# Side-chain replacements in a nanobody against a peptidase M23 domain-containing protein

The site on this Streptosporangiales peptidase M23 domain-containing protein posed a mixed chemical problem. Its loops and strands placed arginines and aspartates beside aliphatic and aromatic groups, so a binder had to cover nonpolar surface while accommodating both signs of charge. All structures and binding outcomes described here came from computation, and none was measured.

Target sequence: MKTLGKILTTATATALGGTVLATAPPASAAVRTNMSSALYVGGGGRITCGFDGYSSTPGRHEGIDIARRIGADVRALTAGRLIYVARGYTGRAGLSTIAVYNAALNKTVIYLHTAPRSSLRVGQTIRRGQVIADESWHGVSSSRSAHTHVEMRLGRQTHAAKSVGDPHLDNPNPTRFWNSQGYNVR

Starting nanobody (VHH): DVQLVESGGGLVQAGGSLRLSCAASGFTGVAAMMYWGRQAPGKGREWVSGIFQSSGNIAYASSVKGRFTISRDNAKNTLYLQMNNLKPEDTALYYCARLEPGDDDYDFEEYWGQGTQVTVSS

Predicted structure:
Amino acid sequence: MKTLGKILTTATATALGGTVLATAPPASAAVRTNMSSALYVGGGGRITCGFDGYSSTPGRHEGIDIARRIGADVRALTAGRLIYVARGYTGRAGLSTIAVYNAALNKTVIYLHTAPRSSLRVGQTIRRGQVIADESWHGVSSSRSAHTHVEMRLGRQTHAAKSVGDPHLDNPNPTRFWNSQGYNVR
Amino acid sequence: DVQLVESGGGLVQAGGSLRLSCAASGFTGVAAMMYWGRQAPGKGREWVSGIFQSSGNIAYASSVKGRFTISRDNAKNTLYLQMNNLKPEDTALYYCARLEPGDDDYDFEEYWGQGTQVTVSS
């Protein structure tokens, strides 16, 4: 016999009005940083399009678009190894790509539309917070739409998933991933 | 008064070289980028090459990479474009441009010069 002594915390939020917890918040549940601020030296970024957030563009958005201003220093949001760089150039045809693979997480974070710093070399270790690029419009038709597209891919990937004109999402919703890395998706 | 004044254009045979200059004056703000653009007759503007002011990072359009070199002299507020191995398709009016952040973090101001003509004969 023993059901006694069980606390009904279960759950509580639902059953007993919120004994949350039975679960304490993680000891490392420090206040999360806004992803849009963390992406840029000095903060001040703004999400301009969320995951799956197209409202009038054909297709489905596979990452998160964040803007601050042309030339803002872009930081890596996760540590890993640089596995791919396409340097590109400004304008529609000039897409740039930076792919940072984290083997422990088995995930790749991809940054599009930036001007990659000339010092980047495939194979190098990238530290969280390291400046890797300037905000630009590489692969974007107008400088007035300059931004950084940030995308989480499962596994080792060198390229972003197709967004515009593609009705299928290849990436899972990245919110839980970004939260686990200490970011609010804001 | 702010000004961007281009010079160094001219007529040159294919395979030849020209060096363009752009003198900037009167600017009190901080540039985000300075760049060269060009416009061939009857065509839209084409971005050619730029320098991000703070980082010094440089980008080139694929059509000119390896043939053109952008540089700057900050003491003289001057931007340069060295153009080598010129081709007839490089014929255009070449513009210097400057991007400054606007009053809002998400706006910007863009300034252009009048341009300098480059004509490449075959």

Numbering runs sequentially along each chain and follows no antibody convention. In the starting model, the binder's CDR2 lay against target D134, its CDR3 reached target R46, I70 and R144, and CDR1 and framework residues met target Y89, T90 and W137. Each variant was built from and compared with the incumbent, the best design up to that point.

## P to R at position 101 and D to Y at position 105

Replacing P101 with R and D105 with Y was predicted to be severely damaging. Binder P101 had rested against target R69, while D105 grazed target R68 and R69. The variant could not be placed reliably. Adding positive charge and removing negative charge near arginines may have caused repulsion, but the replacements were not separated.

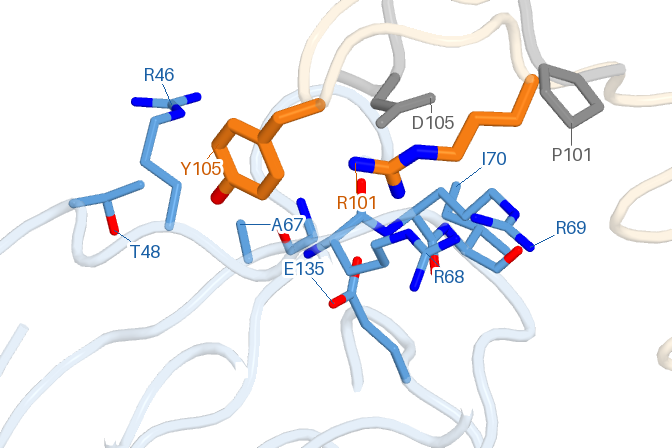
P to R at position 101 and D to Y at position 105, overlaid on the incumbent's pose, with old side chains gray, new ones orange and target residues, including R68 and R69, blue. Only one of the repeated predictions is pictured each time, with dashes for its possible hydrogen bonds; the discussion ignores those that don't recur across predictions.

## S to N at position 55

S to N at position 55 was expected to reduce affinity sharply. The CDR2 serine had hydrogen-bonded to target D134, and no dependable binding mode emerged with asparagine. An amide can also donate hydrogen bonds, so size or geometry was the likelier problem.

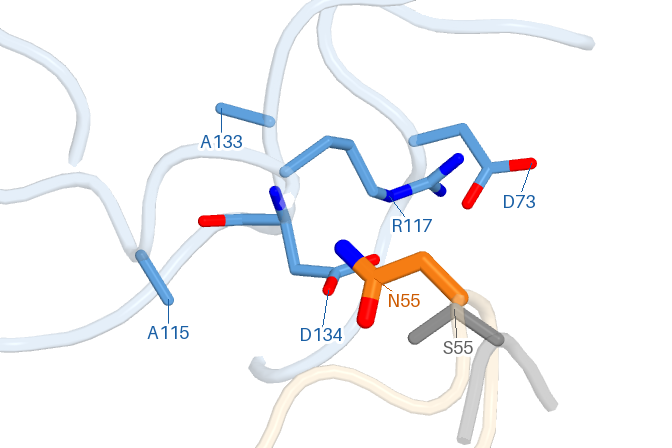
S to N at position 55, overlaid on the incumbent's pose, near target R117 and D134.

## L to V at position 99 and D to W at position 105

Together, V at position 99 and W at position 105 were predicted to destabilize the complex greatly. Binder L99 had contacted target I70, whereas binder D105 was peripheral. The new arrangement was uncertain. Valine may have been too short or tryptophan too bulky, and neither could be blamed alone.

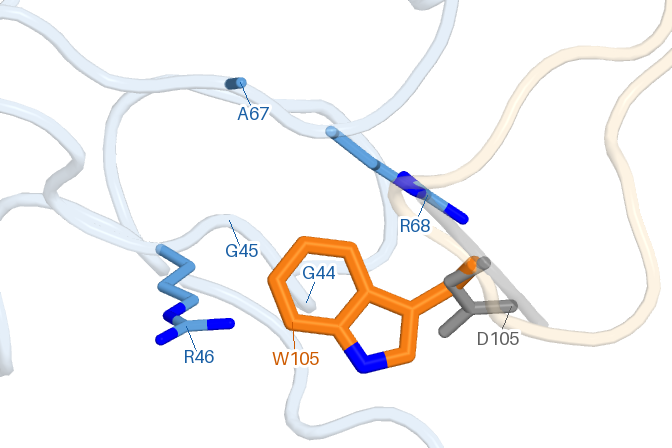
D to W at position 105, with target R46, A67 and R68.

## L to F at position 99

L to F at position 99 was expected to hurt badly. Leucine had made a nonpolar contact with target I70, but phenylalanine yielded no trustworthy pose. Hydrophobicity alone seemed insufficient, perhaps because a broad, rigid ring fitted this spot poorly.

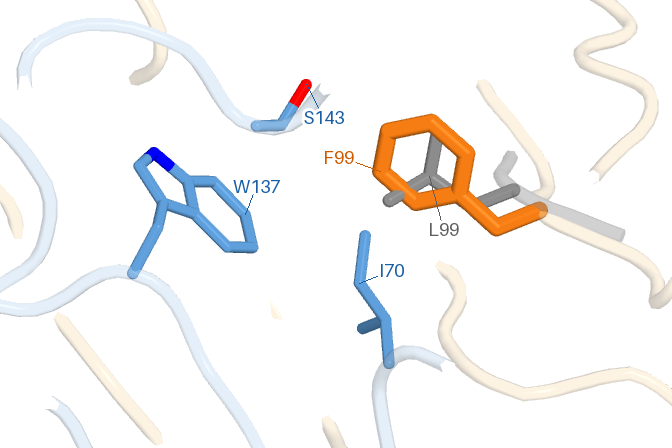
L to F at position 99, with target I70, W137 and S143.

## N to E at position 57

N to E at position 57 was predicted to be highly damaging. Binder N57 had hydrogen-bonded to target D134 and the backbone of target A115 and P116. The variant's position was unresolved. Glutamate lacks the amide's donor group and would probably repel the aspartate.

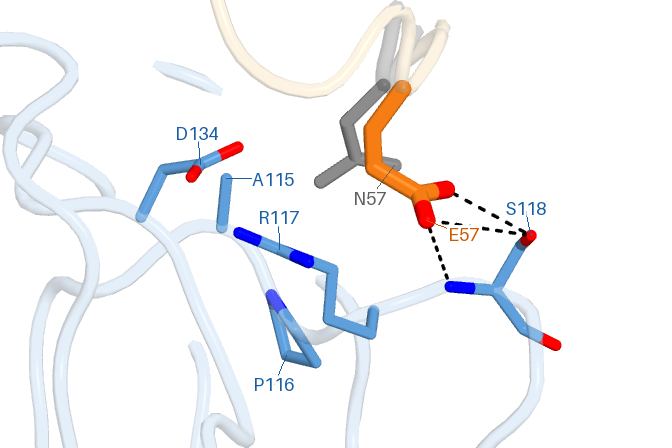
N to E at position 57, with target A115, P116 and D134.

## S to Y at position 55

S to Y at position 55 was predicted to destabilize the complex strongly. Tyrosine retained a hydroxyl, yet no reliable complex was obtained. Its ring probably carried that group too far out to reproduce serine's bond to target D134.

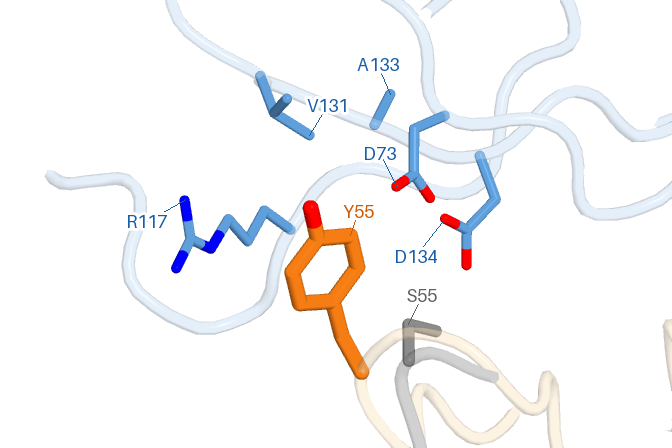
S to Y at position 55, with target D73, R117 and D134.

## S to K at position 54

S to K at position 54 was expected to enhance affinity greatly, and this variant became the incumbent. Serine had lacked a consistent partner, whereas lysine formed a salt bridge with target D73. Its length and positive charge plausibly brought an unused carboxylate within reach.

Elsewhere, binder W47 and A61 gained contact with target Y89, and W47 hydrogen-bonded to target T90. Binder W47, F52 and P101 lost contact with target W137, I70 and R69, respectively, so the benefit may have included a wider resettling of the interface.

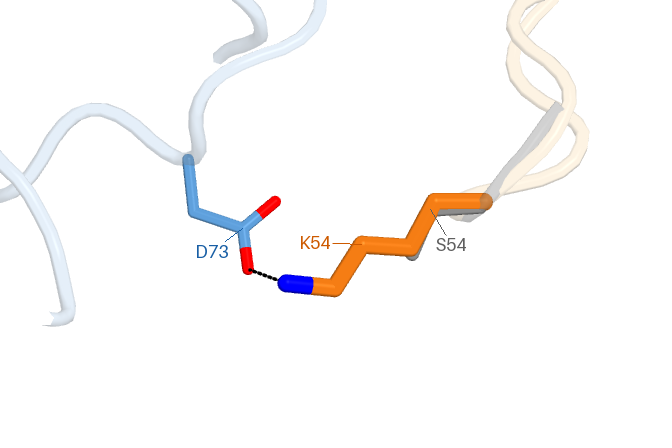
S to K at position 54, with target D73.

## Y to E at position 106

Y to E at position 106 was expected to reduce affinity relative to the K54 incumbent. Tyrosine had lain against target R46, A67 and R68 and hydrogen-bonded to the backbone of target G44. Glutamate kept only the R46 contact, adding a salt bridge there. That charge pair apparently did not repay the lost ring surface and backbone bond.

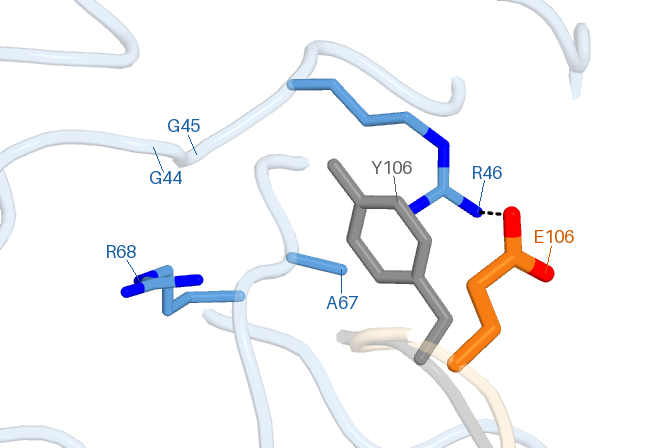
Y to E at position 106, with target G44, R46 and R68.

## L to T at position 99

L to T at position 99 was predicted to be very damaging. Leucine had touched target I70 and W137 in the incumbent, while threonine held no persistent contact. Binder A32 also lost target I70, and binder W47 lost its contact with target Y89 and its hydrogen bond to target T90. A shorter, polar side chain probably left the nonpolar patch poorly covered.

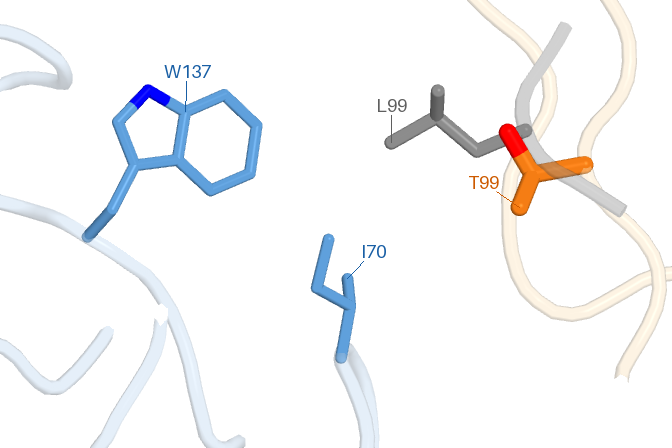
L to T at position 99, with target I70 and W137.

## S to E at position 55

S to E at position 55 was expected to hurt severely. It removed the hydroxyl bonded to target D134 and left the binding mode undetermined. Placing a longer, acidic side chain beside that aspartate was a plausible cause.

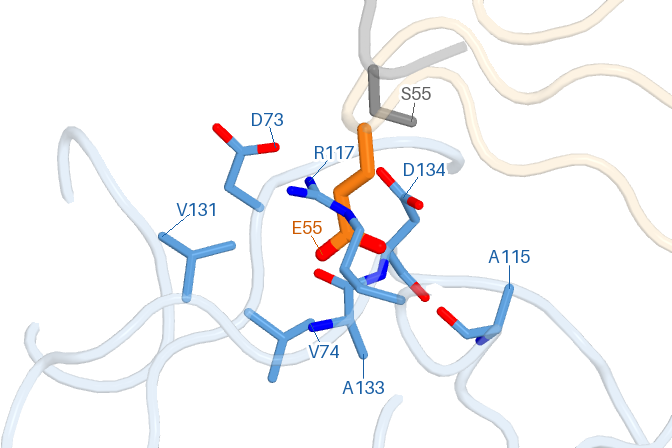
S to E at position 55, overlaid on the incumbent's pose, near target D73 and D134.

## S to W at position 55

With S to W at position 55, a large reduction in affinity was expected. No credible pose resulted. The indole probably could not fit where the small serine had approached target D134, consistent with the other enlargements here.

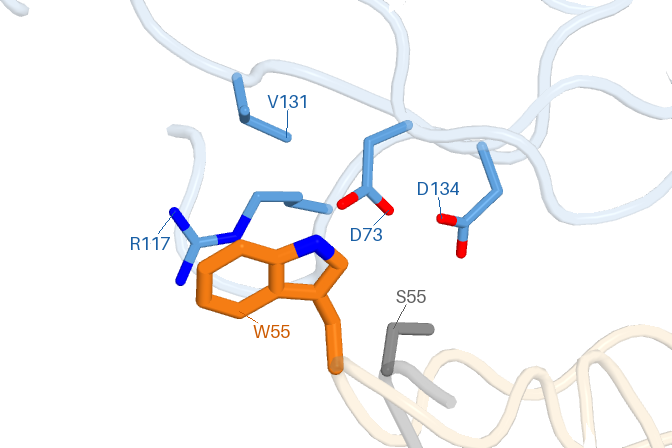
S to W at position 55, with target R117, V131 and D134.

## N to W at position 57

N to W at position 57 was predicted to destabilize the complex markedly. The incumbent's asparagine had leaned on target R117 while bonding to target A115, P116 and D134. Tryptophan gave no well-defined arrangement, and its bulky ring presumably could not reproduce that polar network.

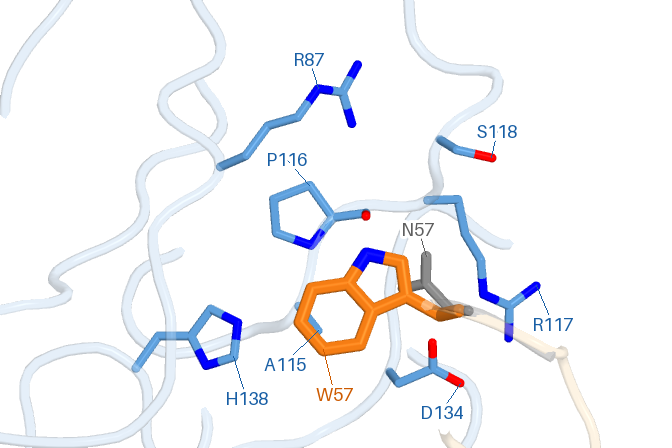
N to W at position 57, overlaid on the incumbent's pose, near target P116, R117 and D134.

## N to S at position 57

N to S at position 57 was expected to reduce affinity steeply. Although serine was small and polar, the variant could not be positioned with confidence. It probably lacked the reach and the amide geometry to link target D134 with the nearby target backbone.

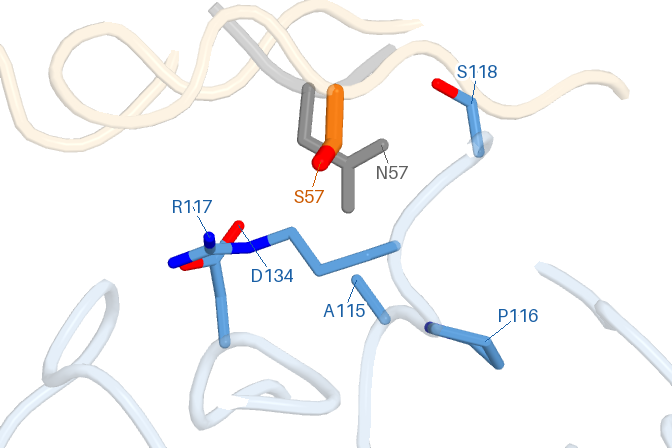
N to S at position 57, with target A115, P116 and D134.

## A to Y at position 32

A to Y at position 32 was predicted to be advantageous, and Y32 joined K54 in the incumbent. The CDR1 alanine had touched only target I70. Tyrosine kept that contact and extended to target R69, while binder D105 gained a backbone hydrogen bond with target R68. The ring likely filled available space, offering a surface suited to both isoleucine and arginine.

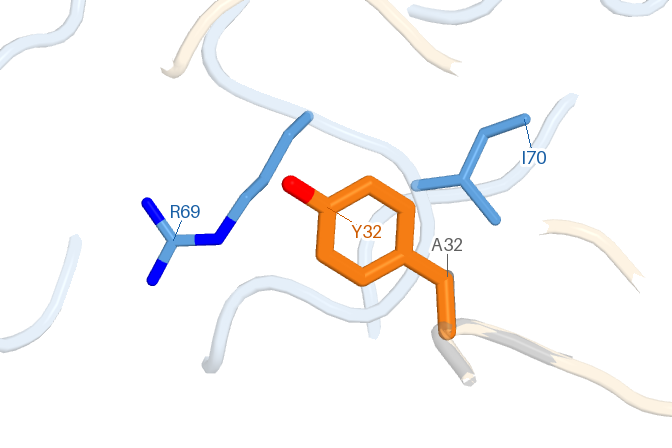
A to Y at position 32, with target R69 and I70.

## N to I at position 57 and Y to W at position 106

Combining I at position 57 with W at position 106 was expected to hurt greatly. The variant had no reliable pose. Isoleucine removed the amide that bonded to target A115, P116 and D134, and tryptophan replaced the tyrosine that bonded to target G44. Either loss could have mattered, although earlier variants made position 57 a strong suspect.

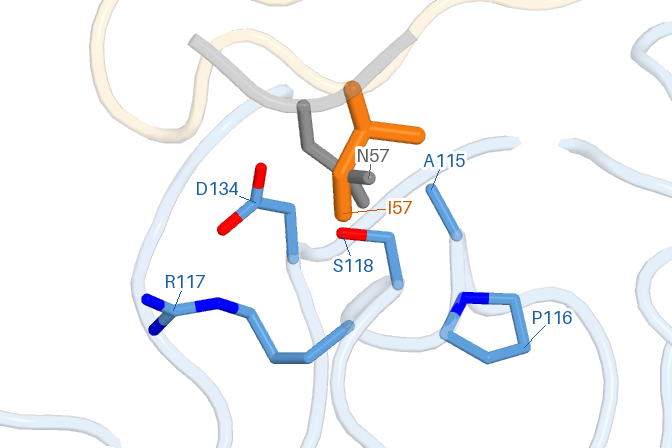
N to I at position 57, with target A115, P116 and D134.

## N to Y at position 57

N to Y at position 57 was predicted to be severely damaging. The modelled placement was again doubtful. A hydroxyl at the end of a large ring was apparently no substitute for the compact amide between target D134 and the target backbone.

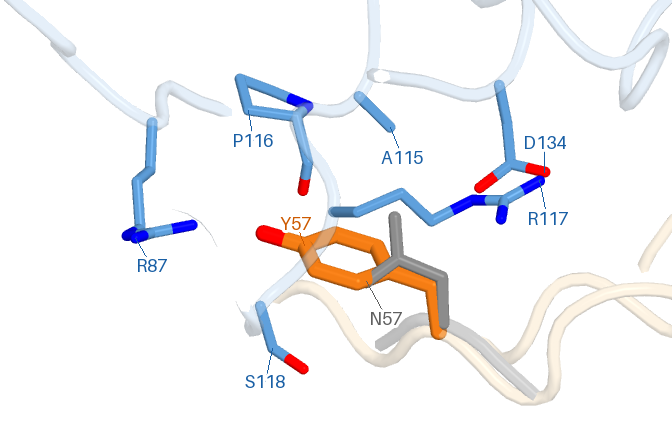
N to Y at position 57, overlaid on the incumbent's pose, near target A115, P116 and D134.

## F to N at position 108

F to N at position 108 was predicted to destabilize the complex substantially. Phenylalanine had nestled against target I70, S143 and R144, with a backbone hydrogen bond to R144. Asparagine only brushed these residues, and binder D107 lost its salt bridge to target R144. Binder F52 regained target I70, but this did not compensate. The ring probably held this stretch of CDR3 against the target.

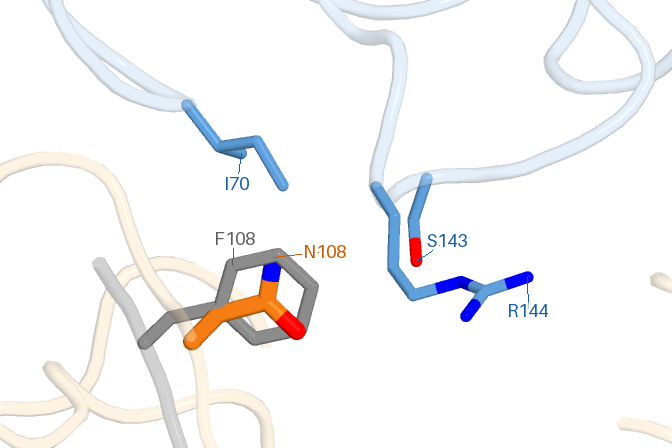
F to N at position 108, with target I70, S143 and R144.

## I to T at position 58 and L to I at position 99

T at position 58 together with I at position 99 was expected to help, and both replacements were kept. Position 58 had no stable target contact before or after, and binder I99 met target I70 and W137 as leucine had. Binder S62 lost contact with target Y89, and binder D105 lost a salt bridge to target R69. These contacts did not explain the gain, and neither replacement was tested alone.

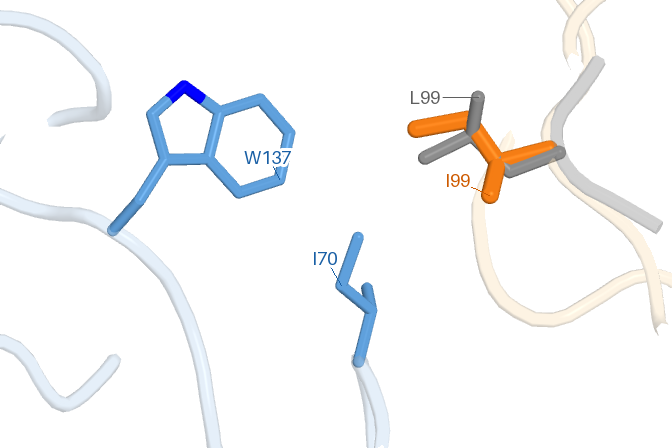
L to I at position 99, with target I70 and W137.

## The best design and what the target favored

The best design carried Y32, K54, T58 and I99. It was predicted to bind far better than the start, with a confidently modelled interface.

Final sequence: DVQLVESGGGLVQAGGSLRLSCAASGFTGVAYMMYWGRQAPGKGREWVSGIFQKSGNTAYASSVKGRFTISRDNAKNTLYLQMNNLKPEDTALYYCARIEPGDDDYDFEEYWGQGTQVTVSS

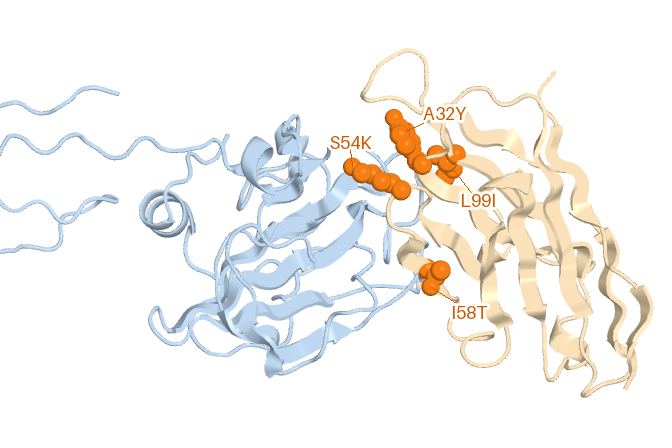
The whole final complex, with the target pale blue, the binder pale orange and side chains differing from the start as orange spheres.

In CDR2, the predictions favored precise polar chemistry: a long, positive K54 for target D73, a small S55 hydroxyl for target D134, and an N57 amide linking that aspartate to the target backbone. Around target I70, they favored aromatic rings at binder positions 32 and 108 and a medium-sized aliphatic residue at 99, either leucine or, alongside T58, isoleucine. Binder Y106 supplied both ring contact with target arginines and a bond to the target backbone. Binder M33, W47 and F52 also lined the interface but were never varied.

The predictions argued against enlarging binder S55, replacing N57, putting an aromatic or short polar residue at 99, or exchanging the rings at 106 and 108 for smaller polar groups. A new salt bridge was favored where it recruited an idle position, but not where it displaced an established aromatic contact.